# Editing a helical minibinder against a STAS domain

A phenylalanine stands at one edge of the site on this target, a STAS domain-containing protein from Bacillaceae. Beyond it lie a serine-rich helix and a hydrophobic patch bordered by lysines. The binder is an 84-residue miniprotein. Every structure and binding outcome here is computed, and none has been measured.

Target sequence: MLINFMNAGDVLNIAFTNDIHFESSHQLEEELFAYQGLDDYKWVVIDFSKVGFVDSTGISLLLKWIYPMSQHAKVELIHVSEPVQNIFKICKLDQFAQIHS

Starting binder: MRPRKSVREMMAEILEIADSFGVPEEEIYRAFRRLRRKFKGDEELLDRYFYNLYRAFREIKDIFGDNPEFAKDVMEWFVEDAVR

Predicted structure:
């Protein structure tokens, strides 16, 4: 399992268990888009503490997944390492999600 | 399940999107040449990377189309990263 979903009251907590890149992208896409009821949450927190590397395939997947979510929920990306945070800012994820170290 | 576009159709769309946001055509061709060199002899893998770039450009256009400077920056990063 590459993604853990866990609700805590009104907040949906999501955690990646490994890097987000080309080789994991097929399974990640299946797990990301299989979760039903995502639209029911107005606050989503995504934990990147186990993510040390993201490539362009991973960014494409994150944009496709997070942008629609951000249109109806507050999205926070937490425990984002400095190298990954730099990539997220270059790719403008900070325009629709809050990014924290 | 939708029919996949041909490589020619996908390249045409990539180039059209790139042009509309000021990404030089030569950057796209350079990236494609580097991908072909990197994955020489593995057409399936090359196809997957090419398809991913195509999807990425469409997604960037959808998300950042009203902010062309953002779209250009993101597209150029994707092109640069494509051969990593």
């Amino acid at each position: 399992m590459l993604i853990n979903f866990m609700n805590a009251g009104d907040v949906l907590n999501i955690a990646f268990t490994n890097d987000i890149h080309f080789e994991s992208s097929h399974q990640l896409e299946e797990e990301l888009f299989a979760y039903q009821g995502l639209d029911d949450y107005k606050w989503v927190v995504i934990d990147f503490s186990k993510v040390g590397f993201v490539d362009s395939t991973g960014i494409s997947l994150l944009l496709k997944w997070i942008y629609p979510m951000s249109q109806h929920a507050k999205v926070e990306l937490i425990h984002v390492s400095e190298p990954v945070q730099n990539i997220f800012k270059i790719c403008k994820l900070d325009q629709f999600a809050q990014i924290h170290s | 399940m939708r029919p996949r576009k041909s490589v020619r159709e996908m390249m045409a769309e990539i180039l059209e999107i790139a042009d509309s946001f000021g990404v030089p055509e030569e950057e796209i061709y350079r990236a494609f040449r580097r991908l072909r060199r990197k994955f020489k002899g593995d057409e399936e893998l090359l196809d997957r990377y090419f398809y991913n770039l195509y999807r990425a450009f469409r997604e960037i256009k959808d998300i950042f189309g009203d902010n062309p400077e953002f779209a250009k920056d993101v597209m150029e990063w994707f092109v640069e990263d494509a051969v990593r």

Target residues are always labelled as such; all others belong to the binder. On helix 3, L45, R48 and Y49 gather around target F22, R55 pairs with target E29, and I63 and F64 meet target L63. On helix 4, W77 covers target I59, I87, I90 and C91, D73 pairs with target K92, and D81 hydrogen-bonds to target S56. Each candidate is made from the best design so far, the parent sequence, and compared with it.

## R48Y/Y49W/D81P

The predicted effect of R48Y/Y49W/D81P on binding is strongly unfavorable. No reliable pose emerges, so the cause is uncertain. Two neighbors of target F22 change shape, while proline removes the carboxylate that hydrogen-bonds to target S56 and may distort helix 4.

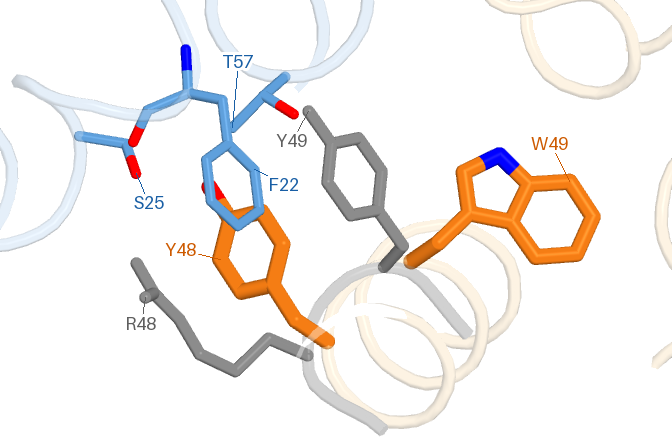
R48Y/Y49W laid onto the parent's pose near target F22, S25 and T57, with old side chains gray, new ones orange and target residues blue. Each close-up shows one of several predicted models, with close polar atoms joined by dashes; the text follows the consensus of the predictions, so the two can differ.

## M11Q/R37E/F78I

For M11Q/R37E/F78I, the computed verdict is a gain. Positions 11 and 37 make no lasting target contact, before or after. F78 touches target S56, I59, S60 and L63, whereas I78 keeps only the first two. The smaller side chain may let the binder settle, since N52 now reaches target F22, and W77 and D81 reach target D55. No edit can be credited alone, and all three enter the parent sequence.

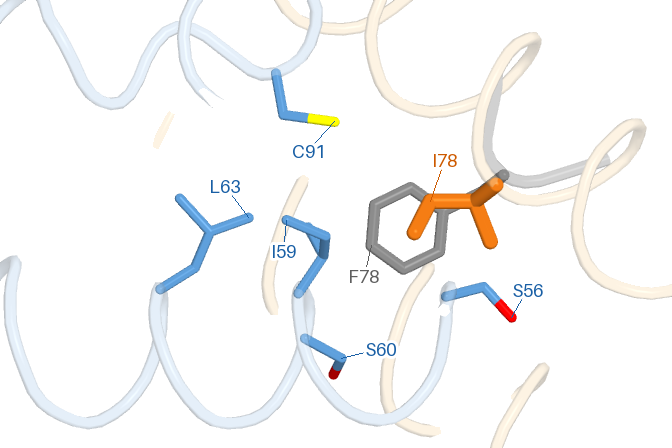
F78I beside target S56, I59, S60, L63 and C91.

## E59K/D81E

With E59K/D81E, the modelled association seems to deteriorate sharply, and the binder cannot be placed with confidence. E59 rests against target K64, so lysine there could be repelled. Glutamate at 81 keeps the charge, but its extra methylene may spoil the hydrogen bonds to target S56.

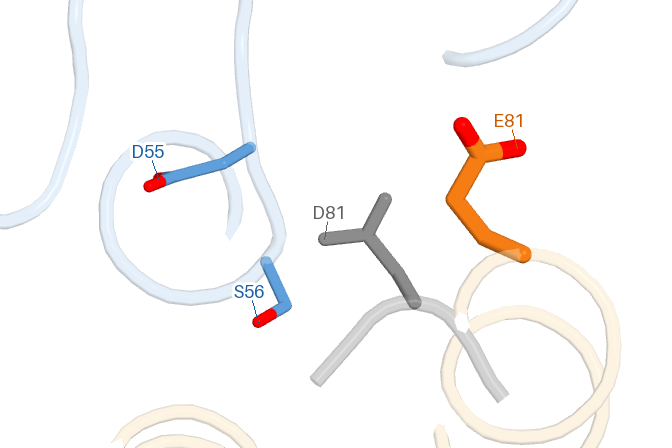
D81E beside target D55 and S56.

## Y49W/I63G/D73I

Y49W/I63G/D73I is predicted to weaken binding greatly, leaving no dependable pose. Glycine removes the side chain lying against target L63 and Y67, isoleucine cannot form the salt bridge to target K92, and tryptophan adds bulk beside target F22. Any of these could contribute.

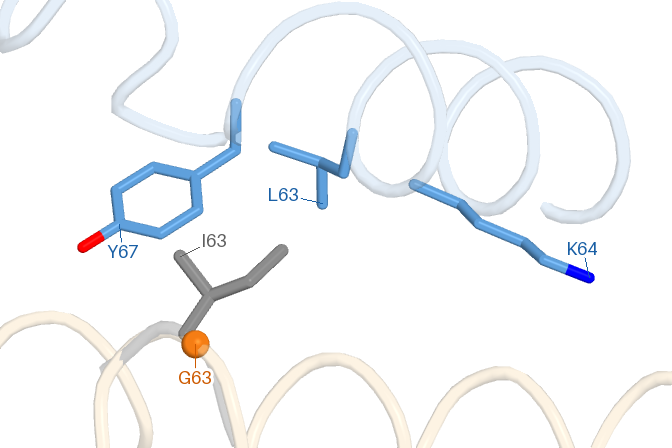
I63G laid onto the parent's pose near target L63, K64 and Y67.

## R48E/Y49L/F70L

The calculation for R48E/Y49L/F70L gives much weaker binding and no convincing complex. In the parent, R48 and Y49 flank target F22, and F70 leans on target K92 and Q95. Reversing a charge and removing two rings may loosen both ends of the interface at once.

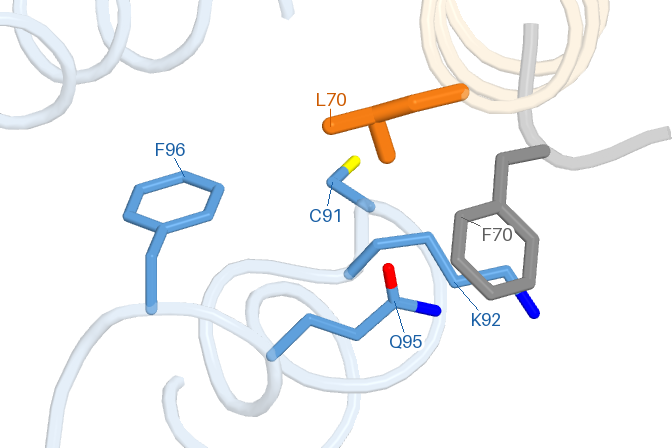
F70L beside target C91, K92, Q95 and F96.

## R55Q/E59R/V74M

R55Q/E59R/V74M has a very unfavorable predicted effect. Q55 gives up the salt bridge to target E29. R59 gains a hydrogen bond to target S60 but brings positive charge close to target K64. M74 keeps target C91 and loses target K92, whose salt bridge with D73 also breaks. The poorer charge pairing plausibly outweighs the new hydrogen bond.

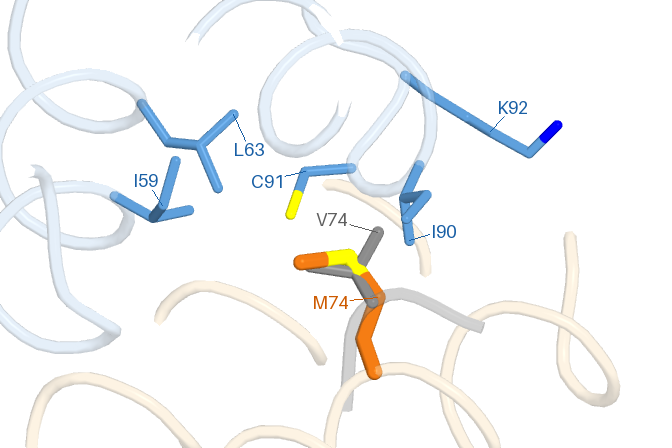
V74M among target I59, L63, I90, C91 and K92.

## F70I/D73E

The verdict on F70I/D73E is a predicted loss. I70 still touches target K92 but no longer reaches target Q95. E73 preserves the salt bridge to target K92, yet neither it nor V74 now packs against that lysine, and I78 leaves target I59. Keeping the charge is apparently not enough to preserve the fit.

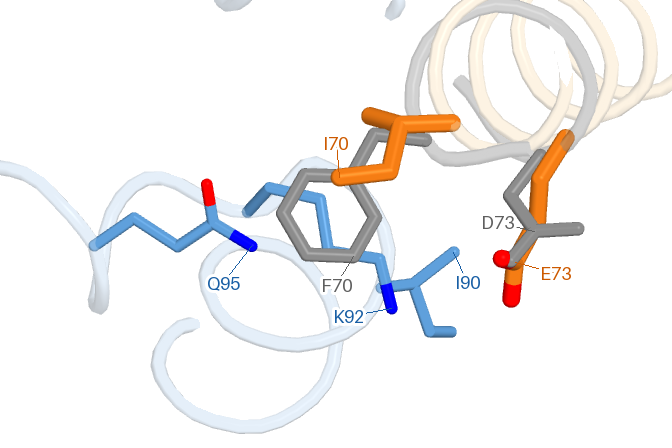
F70I/D73E beside target I90, K92 and Q95.

## L45F/A56L

With L45F/A56L, the computed association appears far poorer. F45 stays against target F22. Where A56 only grazes target S60, leucine presses on target S56, T57 and S60, and E59 gains a hydrogen bond to that last serine. Meanwhile V74 loses target K92 and I78 loses target I59, so the added bulk may be shifting helix 4.

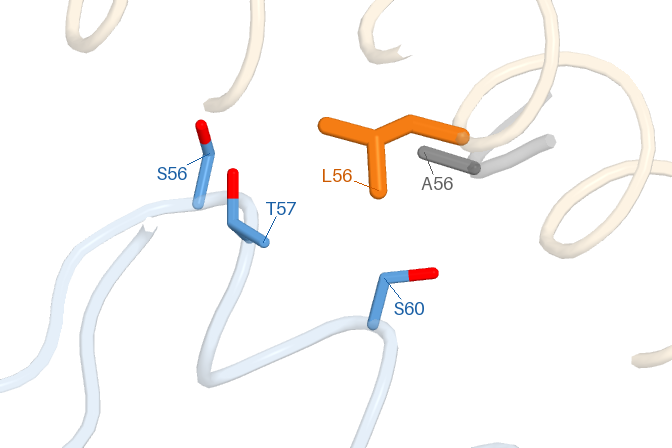
A56L facing target S56, T57 and S60.

## F70W/D73N/A82H

F70W/D73N/A82H weakens binding in the prediction. W70 retains target K92 and Q95, and H82 hydrogen-bonds to target S56, which alanine only brushes. Neutral N73, however, loses the salt bridge and all steady contact, while V74 leaves target K92 and W77 leaves target D55. A looser hold on the lysine is a plausible cause.

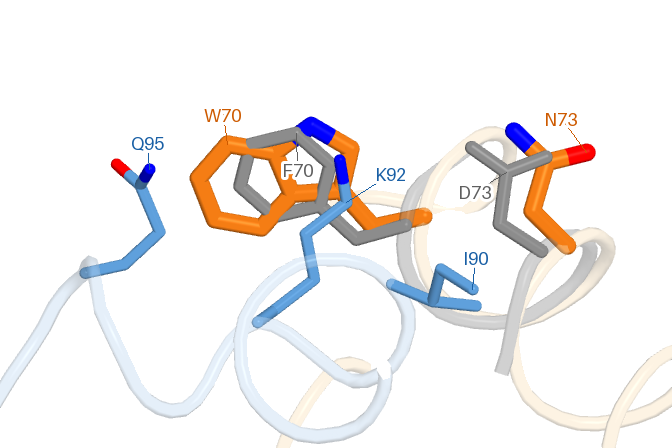
F70W/D73N beside target I90, K92 and Q95.

## I63L/D81Y

Much weaker binding is computed for I63L/D81Y, with no trustworthy pose. Leucine is a modest change of shape against target L63 and Y67. Tyrosine looks more disruptive, putting a large ring where a compact carboxylate meets target D55 and S56, but the two effects cannot be separated.

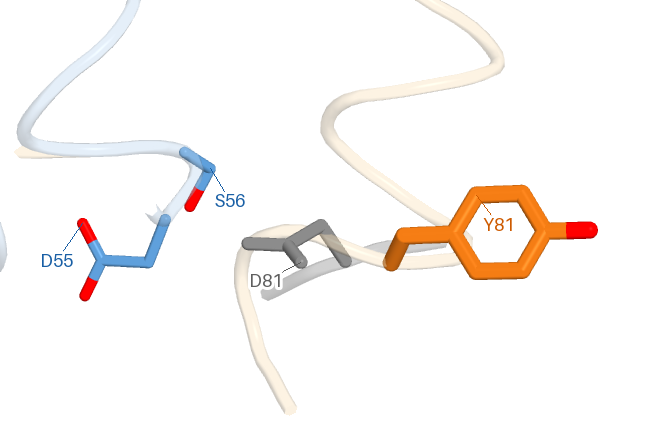
D81Y laid onto the parent's pose near target D55 and S56.

## R55E/I63F/D81E

The expected effect of R55E/I63F/D81E is severely unfavorable, and the binder's position becomes uncertain. In the parent's pose, E55 would face the like charge of target E29, F63 could crowd target L63 and Y67, and E81 again lengthens the partner of target S56.

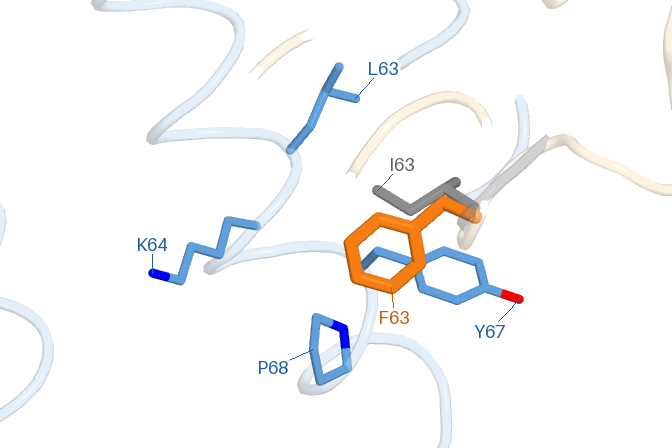
I63F laid onto the parent's pose near target L63, K64, Y67 and P68.

## L45Q/E59N/I63M

L45Q/E59N/I63M comes out as a large predicted loss. Q45 still meets target F22, though with a more polar surface, and N59 scarcely reaches target K64. M63 adds that lysine to its contacts with target L63 and Y67. Further away, F64 and V74 lose target K92 and I78 loses target I59, suggesting that the fit changes well beyond the edits.

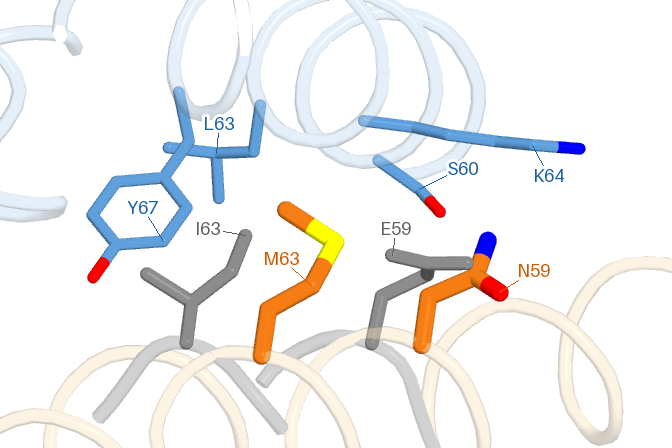
I63M and E59N beside target S60, L63, K64 and Y67.

## M1S/I60V

With M1S/I60V, the modelled association seems to improve. Residue 1 has no steady target contact in either form, and V60 just brushes target L63, as isoleucine does. I78 loses target I59, so that contact appears dispensable. The contacts do not explain the gain, but both edits join the parent sequence.

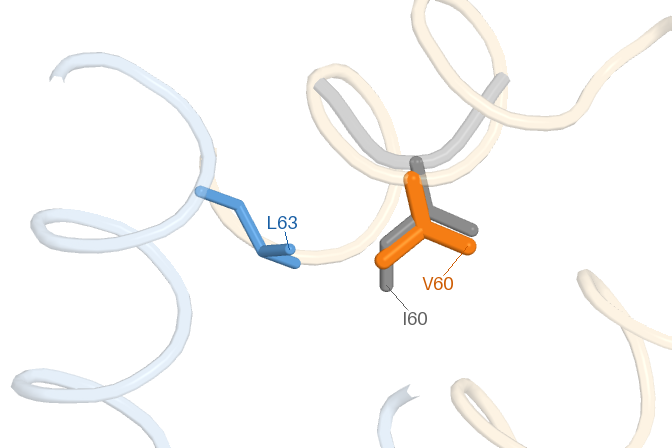
I60V near target L63.

## Y49R/F70D/A82V

Y49R/F70D/A82V is predicted to improve binding. R49 stays against target F22 and adds a salt bridge to target E23. D70 keeps the phenylalanine's partners, now forming a salt bridge with target K92 and a hydrogen bond with target Q95. V82, like alanine, only skims target S56, and I63 gains target F96. The new charge pairs are the likeliest explanation, though neither is tested alone. All three edits are carried forward.

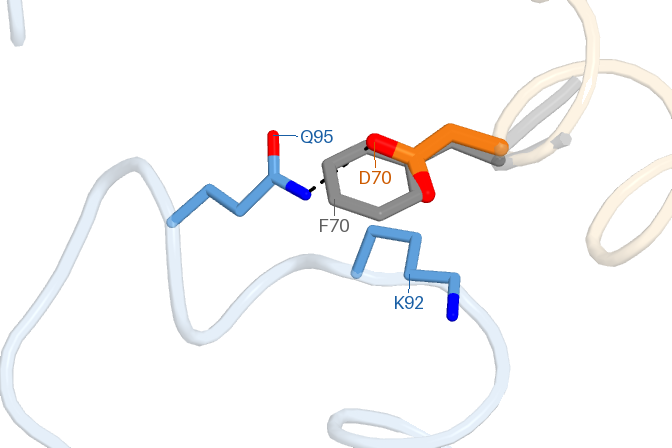
F70D beside target K92 and Q95.

## V74W/V82N

For V74W/V82N, computed binding is much weaker. W74 keeps target C91 and trades target K92 for target I59 and L63, while F64 loses that leucine, as though displaced by the indole. N82 hydrogen-bonds to target S56, but D81 now lies near the like charge of target D55. R49 also loses its salt bridge, and D70 its packing against target K92.

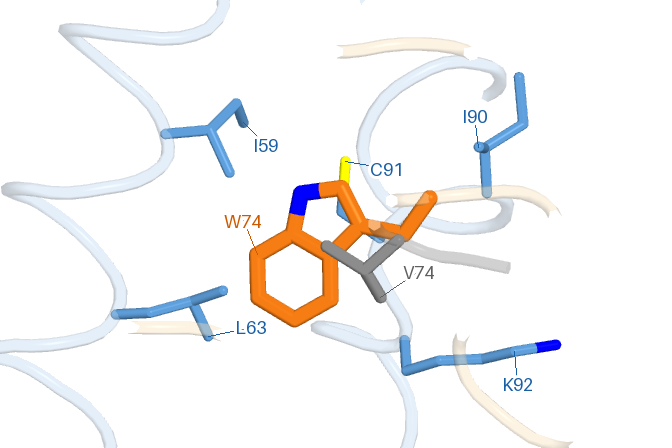
V74W among target I59, L63, I90, C91 and K92.

## I63W/V74M

The prediction for I63W/V74M is strongly unfavorable and offers no secure pose. In the parent, I63 fits against target L63, Y67 and F96, and V74 against target C91 and K92. Both replacements are larger and may not suit spaces occupied by compact, branched side chains.

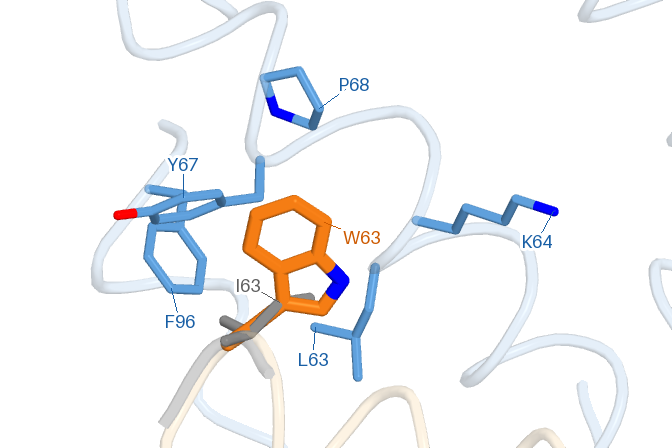
I63W among target L63, K64, Y67, P68 and F96.

## L45F/E59F/D81A

The computed verdict on L45F/E59F/D81A is a heavy loss. F45 keeps target F22, and F59 covers target S60 and K64 but offers the lysine no opposite charge. A81 loses the hydrogen bonds to target S56, and the salt bridge from R49 to target E23 disappears. Extra hydrophobic surface seems a poor substitute for these polar contacts.

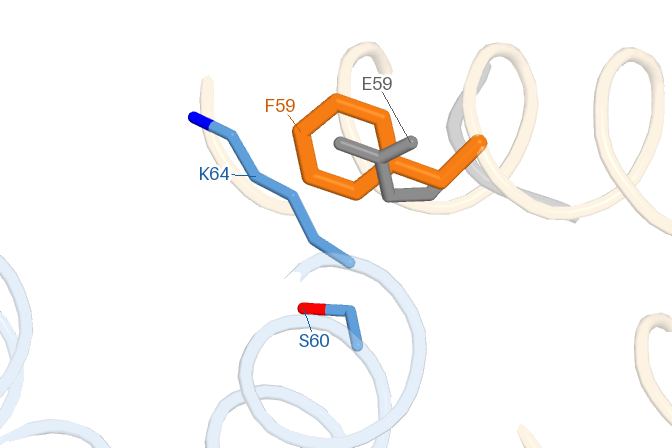
E59F beside target S60 and K64.

## R48L/R55K/E59Q

With R48L/R55K/E59Q, the predicted association seems to hold about level. L48 maintains contact with target F22, and Q59 with target K64. K55 loses the salt bridge to target E29 but also avoids arginine's close approach to target K64, changes that may offset each other. N52 loses a contact with target T57. The parent sequence is retained.

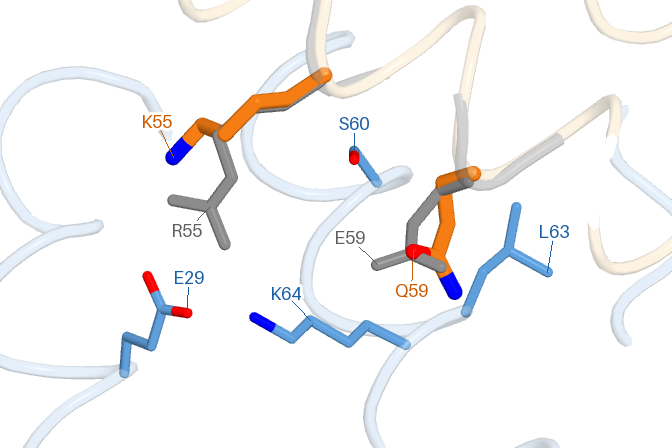
E59Q and R55K near target E29, S60, L63 and K64.

## What the target asks of a binder

The best design combines M11Q/R37E/F78I, M1S/I60V and Y49R/F70D/A82V. It is predicted to bind far better than the start, with a confidently modelled interface.

Final binder: SRPRKSVREMQAEILEIADSFGVPEEEIYRAFRRLREKFKGDEELLDRRFYNLYRAFREVKDIFGDNPEDAKDVMEWIVEDVVR

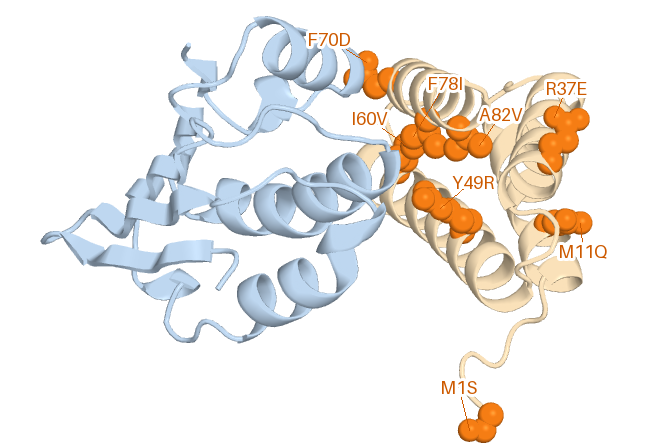
The final complex, with the target pale blue, the binder pale orange and side chains that differ from the start as orange spheres.

The predictions favor a closely fitted hydrophobic center: I63 and F64 against target L63 and F96, V74 against target C91, and W77 across target I59, I87 and I90, with the smaller isoleucine alongside at 78. F64 and W77 are never edited, so their case rests on contacts alone.

Around that center, they favor matched polar groups: aspartates at 70 and 73 for target K92, arginine at 49 for target F22 and E23, and aspartate at 81 for the backbone and hydroxyl of target S56. L45, R48 and N52 complete the surround of target F22. Positions 48, 55 and 59 show some latitude, accepting leucine, lysine and glutamine together.

They disfavor extra bulk at 56 or 74, positive charge at 59, and replacing L45, I63, D73 or D81. Those edits always arrive with others, so each warning is an inference. Across the candidates, a new contact seldom compensates for disturbing the existing packing and polar pairs.